This site posed a mixed chemical problem: acidic loops that called for positive charge and hydrogen-bond donors lay beside helices whose exposed aliphatic side chains called for nonpolar cover. The target was a phosphopantetheine-binding protein from Dolichospermum circinale, or possibly one domain of it, and the binder was an antibody Fv. All structures and outcomes here were computed, and none was measured in an assay.

Target sequence: MNNRQEILEILGEAMEINSAELTEETVLESLGDAWDSVAILSVISIIDSHAQTSIPVNLIVESKTIKNLIDLVYKNDN

Starting Fv, numbered sequentially along each chain: VH: EVKLVESGGGLVKPGGSLKLSCAASGFTFSDYSMSWVRQSPEKRLEWVAEVKRDRGRKYYPDTVTGRFTISRDNAKNILYLEMSSLRSEDTAMYYCTRLYRGGTPFETFDYWGQGTLVTVSA VL: DILLTQSPASLSASVGETVTITCRASENVLKYLAWYQQKQGKSPQLLVYNANNLAEGVPSRFSGSGSDTQFSLKINTLQPEDFGTYYCQHDFLLPLTFGGGTKLEIK

Predicted complex (target, then binder):
């Protein structure tokens, strides 16, 4: 399993953003076109490949922060 | 008032090339993603290219990838579509479109030009 | 690719009637479905976005509804200017695709 910093970096690469400029508190809407339908497709794939369970797409689409996306990867991780 | 005026259509042989232009006015051009949508003689609509407002990222469906190039000149308020290796199935009315983002990451085509006709025929 | 199937392909109606056109998506597109009107010889115009939001300047006799895979456009009290072709389109994931259209003709 990847740690949260590793997932943050993978998300930054998918959105074509320097991950040094991202934090878990980063608001997705503040990223403009970096958070669009293309990015969401990539993020769906990332979460699907790293999460232990299947994550409903609507939860990904409705996320507001990088933290929300990372939390989905570790949903049910107990 | 938002206006989008296409030009550059015409008759071209298969394998040929053509460059379309779209003059935009009535809005801040650089604030909007822009797109081309075509309509076949059978009246089917197909999205064929998009260029984002930020960083100028470009997207295409598989049907035109490698043959079509979208570009924009924000200083002149002009959107372009360069088409190469044209085929008979590329025959269509080509519309310049503006994209609207209504508070979600998803965009719709809120303004359309009048279109310019491209005919690919031997 | 997400396929959109419109029903009916064509429809005849009289001025003053109420009609409903449907659009079915092959995959879940959530609420990210738009409707366009194209009058004869003109370009398409946006009517509805995000399933049920009217575009600016669109008369209230138009309404959109639905989610996920099943969507409808309703036109109350048809006016002479409403005859033409109607298209649905999803803007959920690339490639963006359109339905095949519904031609609304005067009876």
């Amino acid at each position: 399993m990847n740690n949260r910093q590793e997932i943050l970096e993978i998300l930054g690469e998918a959105m074509e953003i320097n991950s040094a400029e991202l934090t878990e508190e980063t608001v997705l809407e503040s990223l403009g076109d970096a958070w669009d339908s293309v990015a969401i497709l990539s993020v769906i794939s990332i979460i699907d490949s790293h999460a232990q369970t299947s994550i409903p797409v609507n939860l990904i689409v409705e996320s507001k922060t990088i933290k929300n996306l990372i939390d989905l990867v570790y949903k049910n991780d107990n | 008032e938002v206006k989008l005026v296409e030009s550059g259509g015409g008759l071209v042989k298969p394998g040929g090339s053509l460059k379309l232009s779209c003059a935009a006015s009535g809005f801040t051009f650089s604030d909007y993603s822009m797109s081309w949508v075509r309509q076949s003689p059978e009246k089917r609509l197909e999205w064929v290219a998009e260029v984002k407002r930020d960083r100028g990222r470009k997207y295409y469906p598989d049907t035109v990838t490698g043959r079509f190039t979208i570009s924009r000149d924000n200083a002149k308020n002009i959107l372009y579509l360069e088409m190469s290796s044209l085929r008979s199935e590329d025959t269509a009315m080509y519309y310049c479109t503006r994209l609207y983002r209504g508070g979600t990451p998803f965009e719709t085509f809120d303004y359309w030009g009048q279109g310019t006709l491209v005919t690919v025929s031997a | 690719d997400i396929l959109l199937t419109q029903s009916p392909a064509s429809l005849s109606a009289s001025v003053g009637e109420t009609v409903t056109i449907t659009c079915r998506a092959s995959e879940n597109v959530l609420k990210y479905l738009a409707w366009y009107q194209q009058k004869q010889g003109k370009s398409p115009q946006l009517l509805v976005y995000n399933a049920n939001n009217l575009a600016e300047g669109v008369p209230s006799r138009f309404s959109g509804s639905g989610s996920d895979t099943q969507f409808s456009l309703k036109i109350n009290t048809l006016q002479p200017e409403d005859f033409g072709t109607y298209y649905c389109q999803h803007d959920f994931l690339l490639p963006l695709t359109f339905g095949g259209g519904t031609k609304l003709e005067i009876k």

At the outset, heavy-chain Lys52, Arg53 and Arg57 formed salt bridges with the target's Asp36, Asp33 and Glu16, respectively. Heavy-chain CDR-H3 reached from the loops onto the helices, where the light chain met target Val38, Leu41 and Val61. Each mutant was built on the best design so far, the working design, and compared with it.

Light-chain L30Q made the modelled interaction far weaker. Leu30, in CDR-L1, had rested against target Val61, and the mutant could not be placed reliably. A polar amide was probably a poor cover for that hydrophobic side chain.

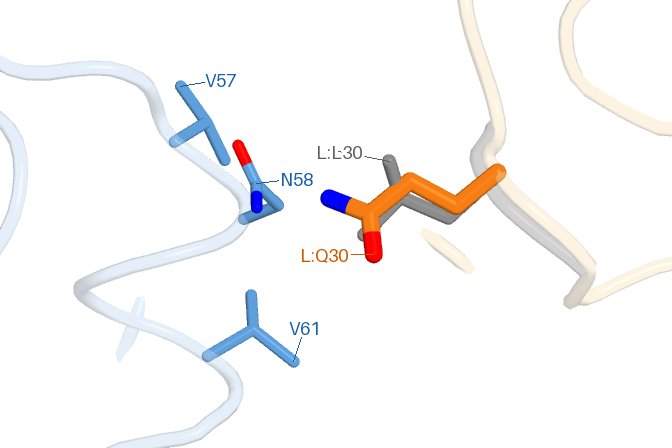
Light-chain L30Q overlaid on the earlier pose near target Val57, Asn58 and Val61, with the old side chain gray, the new one orange and target residues blue. These views use one predicted model apiece and draw its polar contacts as dashes; a bond that most other predictions lack is treated as absent in the text.

With heavy-chain G56I+G103H and light-chain L94T, predicted affinity rose, and this became the working design. Gly103 had only grazed target Glu29, whereas His103 packed against it and formed a hydrogen bond. Thr94 kept leucine's contact with target Val38, and position 56 had no lasting contact before or after. Heavy-chain Arg57 gained a hydrogen bond to the target's Glu16 backbone, while heavy-chain Arg101 lost its salt bridge to Asp33. Histidine offered a plausible explanation, but no swap was tested alone.

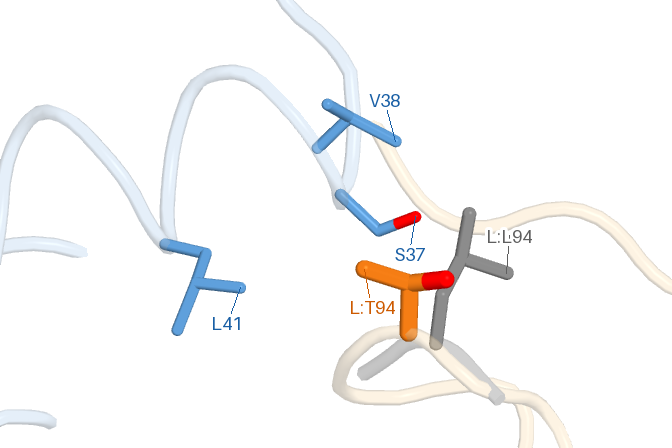
Light-chain L94T beside target Ser37, Val38 and Leu41.

Heavy-chain R53W+R57Y with light-chain L30D gave much lower predicted affinity and no dependable pose. Arg53 had paired with target Asp33, and Arg57 had bonded to the backbone of Met15 and Glu16. Removing their charges while putting a carboxylate near target Val61 could have hurt both halves of the interface.

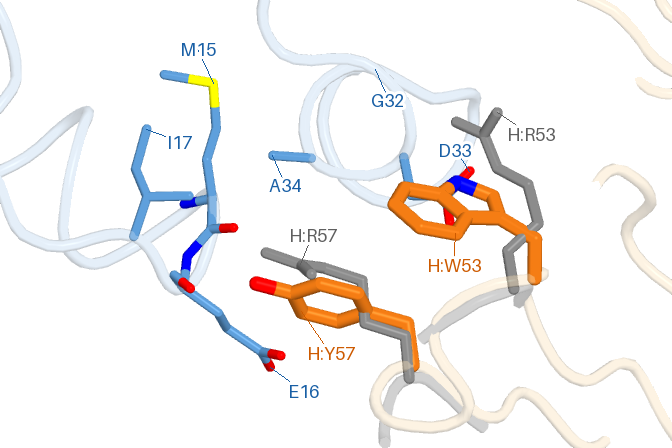
Heavy-chain R53W+R57Y overlaid on the earlier pose near target Met15, Glu16 and Asp33.

Heavy-chain R57W lowered predicted affinity. Tryptophan lay against target Glu16 but gave up arginine's backbone hydrogen bonds and its packing on Asp33 and Ala34. Aromatic bulk apparently could not replace a flexible, charged donor in this CDR-H2 position.

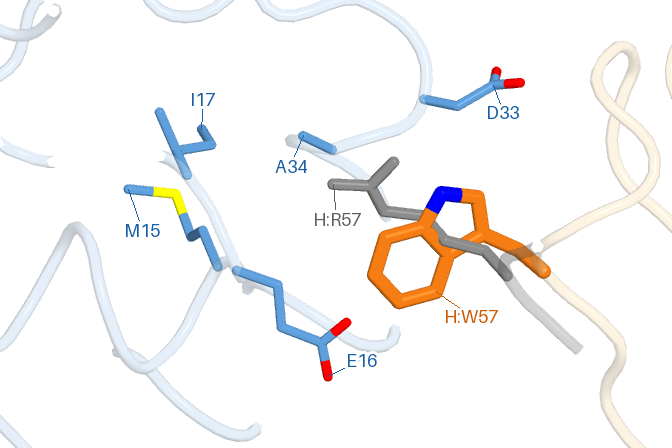
Heavy-chain R57W beside target Met15, Glu16, Asp33 and Ala34.

After heavy-chain F106I, the modelled interaction was much weaker, and its geometry uncertain. Phe106, in CDR-H3, had covered target Ser37, Ile40 and Val61. Isoleucine is also hydrophobic, so the ring's reach and flat shape probably mattered.

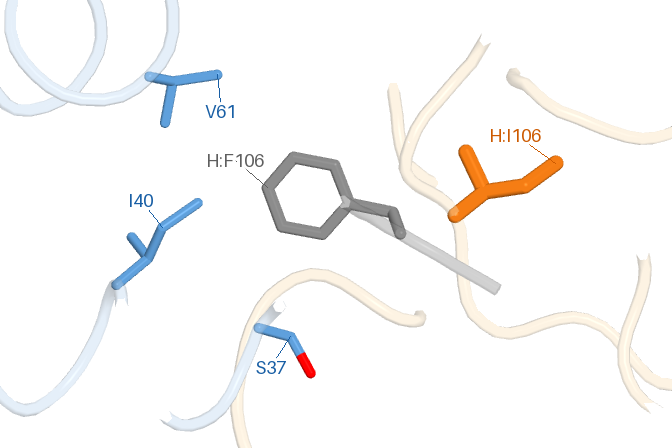
Heavy-chain F106I overlaid on the earlier pose near target Ser37, Ile40 and Val61.

Predicted affinity fell sharply with heavy-chain R101S, which found no reliable placement. Arg101 had hydrogen-bonded to the backbone of target Gly32 and Trp35. Serine was presumably too short to reach them, and offered no charge to the acidic loop.

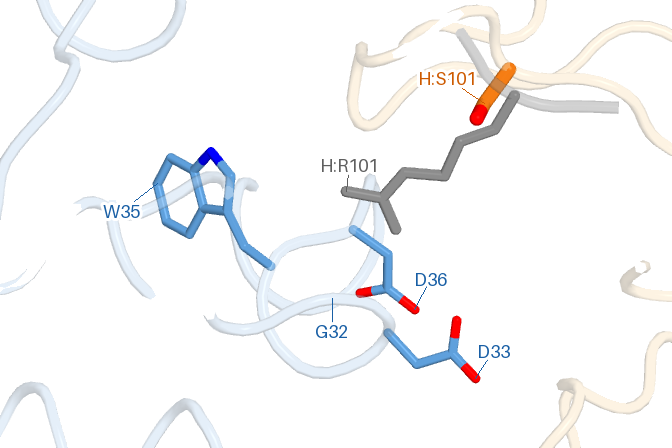
Heavy-chain R101S near target Gly32, Asp33, Trp35 and Asp36.

Heavy-chain S33Y+Y59V plus light-chain L30F left predicted affinity far lower and the pose unresolved. Ser33 had skimmed target Asp33, Tyr59 had leaned on Val38, and Leu30 had contacted Asn58 and Val61. Crowding from either new ring, or lost cover over target Val38, could have been responsible.

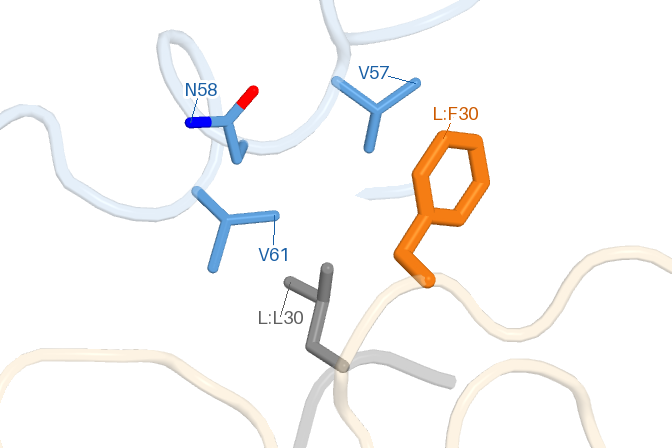
Light-chain L30F near target Val57, Asn58 and Val61.

Heavy-chain F106Y greatly weakened the modelled interaction, leaving no trustworthy pose. The swap added only a hydroxyl to the ring that had met target Ile40 and Val61. Together with the isoleucine result, this suggested a snug nonpolar site suited to phenylalanine's exact shape.

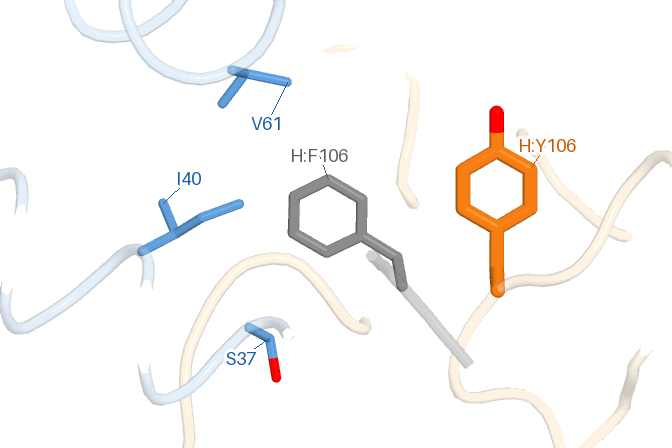
Heavy-chain F106Y overlaid on the earlier pose near target Ser37, Ile40 and Val61.

For heavy-chain D54P+F106P, predicted affinity was much lower, with no settled binding mode. Replacing Asp54 removed a negative charge close to target Asp33, but any relief was probably outweighed by losing the Phe106 ring. Either proline could also have distorted its loop.

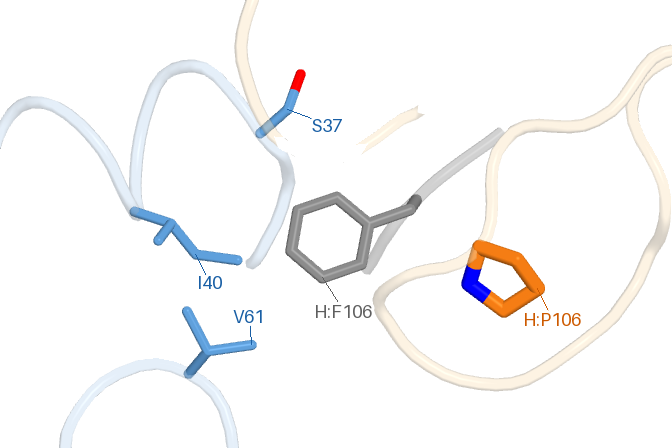
Heavy-chain F106P near target Ser37, Ile40 and Val61.

Combining heavy-chain S33I+R101Y with light-chain L30F brought a steep fall in predicted affinity and an uncertain complex. Tyrosine could hardly reproduce Arg101's bonds to the target's Gly32 and Trp35 backbone, though added bulk near target Asp33 or Val61 might also have contributed.

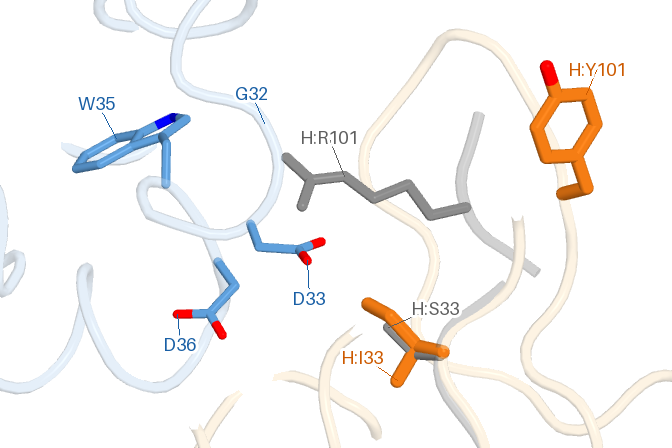
Heavy-chain S33I+R101Y overlaid on the earlier pose near target Gly32, Asp33 and Trp35.

The modelled interaction became far weaker with heavy-chain R53F+P105G and light-chain D91Q, and no convincing pose emerged. Arg53 had supplied a salt bridge to target Asp33, while Asp91 had only brushed Ser37. Pro105 had nestled against target Trp35, Asp36 and Ile40, with a backbone hydrogen bond to Ser37. Glycine removed that ring and may have loosened CDR-H3, but its share of the loss was unknown.

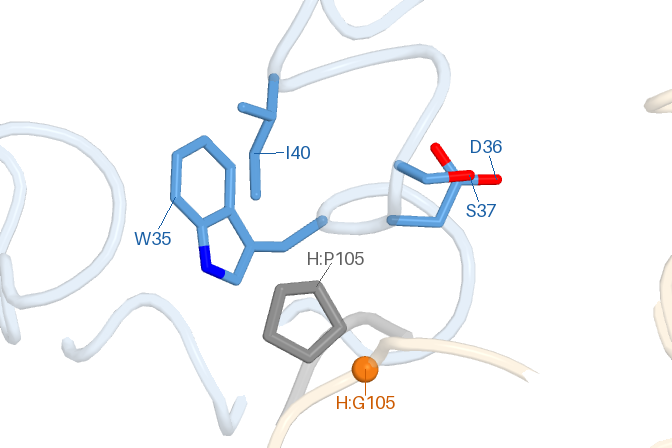
Heavy-chain P105G overlaid on the earlier pose near target Trp35, Asp36, Ser37 and Ile40.

Heavy-chain K52N+R101N cut predicted affinity severely. Lys52 had paired with target Asp36, and Arg101 had held the neighbouring backbone; the mutant could not be positioned with confidence. Short, neutral amides probably lacked the reach and charge this loop favored.

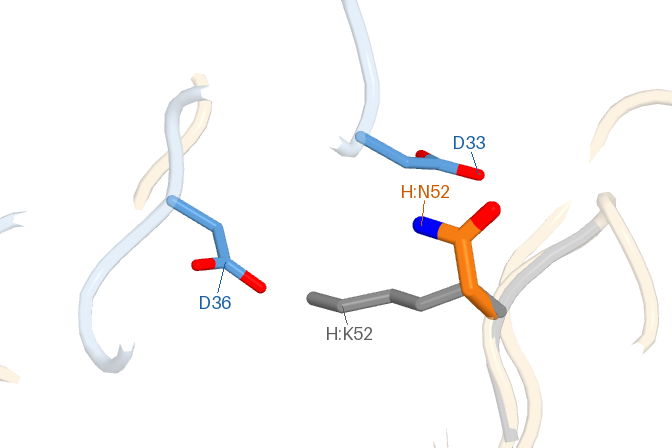
Heavy-chain K52N overlaid on the earlier pose near target Asp33 and Asp36.

Light-chain D91N+L96P made the modelled interaction stronger, and both swaps were carried forward. Neither new CDR-L3 residue touched the target consistently, and Asp91's faint contact with target Ser37 disappeared, so direct contacts did not explain the gain. Heavy-chain Arg101 did recover its salt bridge to target Asp33. Less negative charge or a reshaped loop might have helped indirectly.

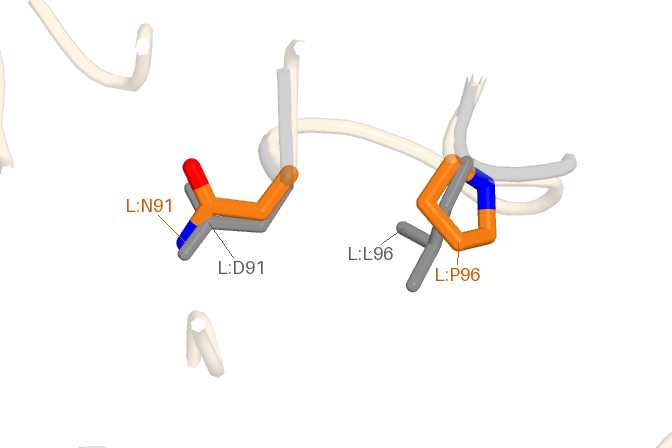
Light-chain D91N+L96P, with no target residue close enough to be drawn.

Heavy-chain R101D+F106N with light-chain L93P sent predicted affinity far lower, without a credible pose. Aspartate reversed the charge facing target Asp33, asparagine replaced the ring over Ile40 and Val61, and proline replaced the leucine touching Leu41 and Ile44. Both heavy-chain positions had already proved sensitive, so little could be inferred about the proline.

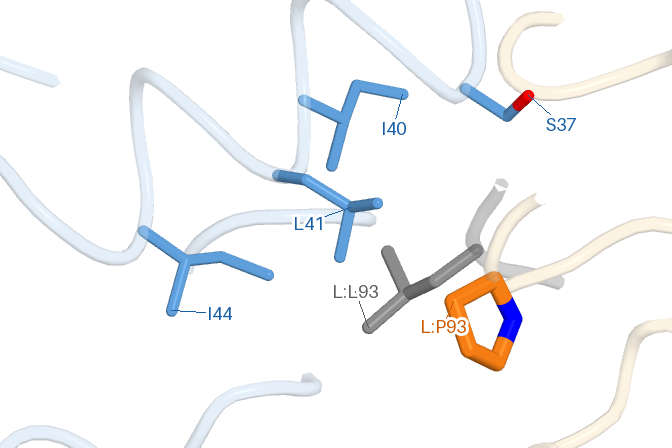
Light-chain L93P near target Ile40, Leu41 and Ile44.

Predicted affinity fell heavily for heavy-chain Y59A plus light-chain Y32V, and the arrangement of the complex became unclear. The tyrosines had covered target Val38 and Val61, respectively. Smaller side chains probably left one or both valines exposed.

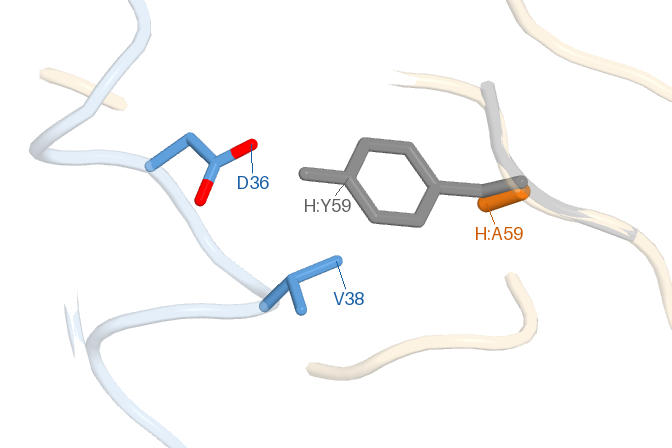
Heavy-chain Y59A overlaid on the earlier pose near target Asp36 and Val38.

Heavy-chain R57K+Y59F with light-chain L30E produced a much weaker modelled interaction and no reliable structure. Lysine kept the charge but not the guanidinium of Arg57, which had bonded to the target's Met15 backbone, and phenylalanine kept a ring to offer Val38. Glutamate near target Val61 was a likely liability, given the earlier glutamine result, but the effects could not be separated.

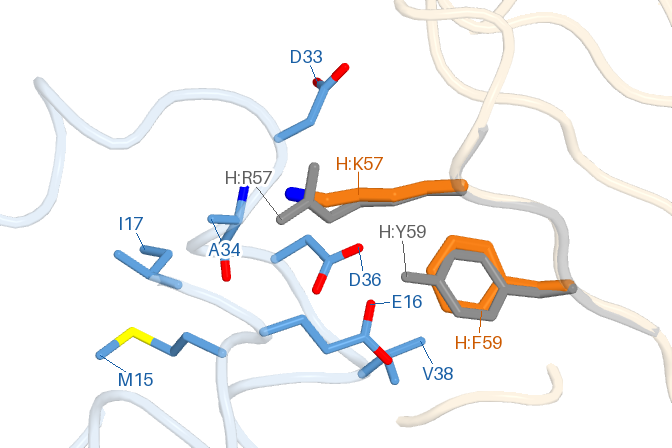
Heavy-chain R57K+Y59F overlaid on the earlier pose near target Met15, Glu16 and Val38.

Light-chain L93V raised predicted affinity and joined the working design. Leucine had touched target Leu41 and Ile44; valine touched Ile40 and Leu41. Light-chain Phe92 also gained contact with target Ile40, and Leu30 with Val57. Heavy-chain Arg57 formed a salt bridge to target Glu16, although Phe106 lost contact with Ser37. The shorter side chain seemed to let the light chain settle more closely onto the helices.

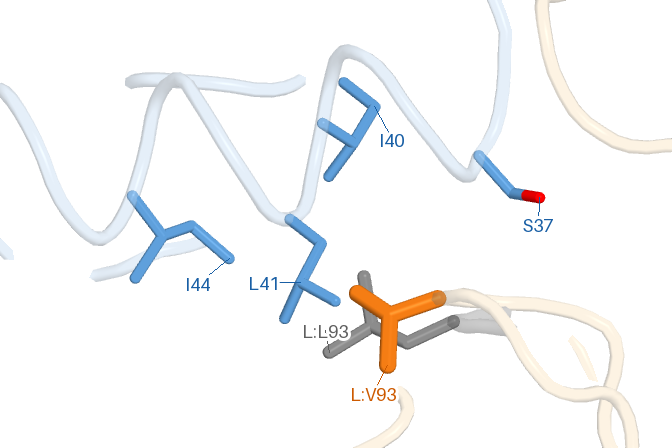
Light-chain L93V beside target Ile40, Leu41 and Ile44.

With heavy-chain R57K and light-chain N91D+V93L, predicted affinity was far lower. Lys57 bonded to the target's Asp33 backbone and paired with Asp36, abandoning arginine's hold on Met15 and Glu16. The restored Asp91 made no lasting contact, and the restored Leu93 touched only target Leu41. Light-chain Phe92 lost target Ile40 and Ile44, and Leu30 lost Val57. New contacts, including a hydrogen bond from heavy-chain Tyr59 to target Asp36, apparently did not compensate.

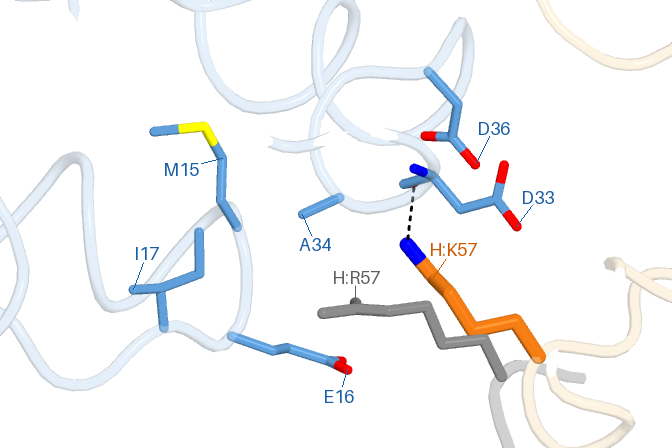
Heavy-chain R57K beside target Met15, Glu16, Asp33 and Asp36.

The best design overall carried heavy-chain G56I+G103H and light-chain D91N+L93V+L94T+L96P. Its predicted affinity was far higher than at the start, though confidence in its modelled interface was only moderate.

Its sequence: VH: EVKLVESGGGLVKPGGSLKLSCAASGFTFSDYSMSWVRQSPEKRLEWVAEVKRDRIRKYYPDTVTGRFTISRDNAKNILYLEMSSLRSEDTAMYYCTRLYRGHTPFETFDYWGQGTLVTVSA VL: DILLTQSPASLSASVGETVTITCRASENVLKYLAWYQQKQGKSPQLLVYNANNLAEGVPSRFSGSGSDTQFSLKINTLQPEDFGTYYCQHNFVTPPTFGGGTKLEIK

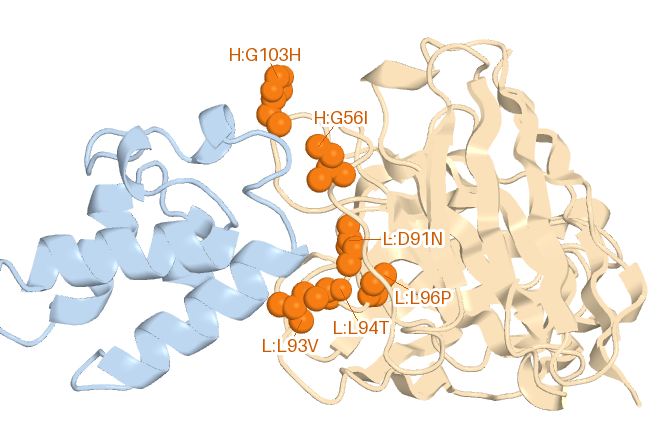
The whole final complex, with the target pale blue, the binder pale orange and side chains that differ from the start as orange spheres.

Against the target's acidic loops, the predictions favored long, positive hydrogen-bond donors: heavy-chain Arg57 at Met15 and Glu16, and Arg101 at Gly32, Asp33 and Trp35. Heavy-chain Lys52, Arg53 and His103 met the surrounding carboxylates, though these positions changed only in combinations.

Against the helices, the predictions favored closely fitted nonpolar side chains: heavy-chain Phe106 over target Ile40 and Val61, light-chain Leu30 beside Val57 and Val61, and compact light-chain Val93 at Ile40 and Leu41. Heavy-chain Tyr59 and Pro105 and light-chain Tyr32, Phe92 and Thr94 completed that cover, with less evidence for each individually. The changes to avoid were removing positive charge opposite the loops, placing polar groups against target Val61, and altering the Phe106 ring, even by a hydroxyl.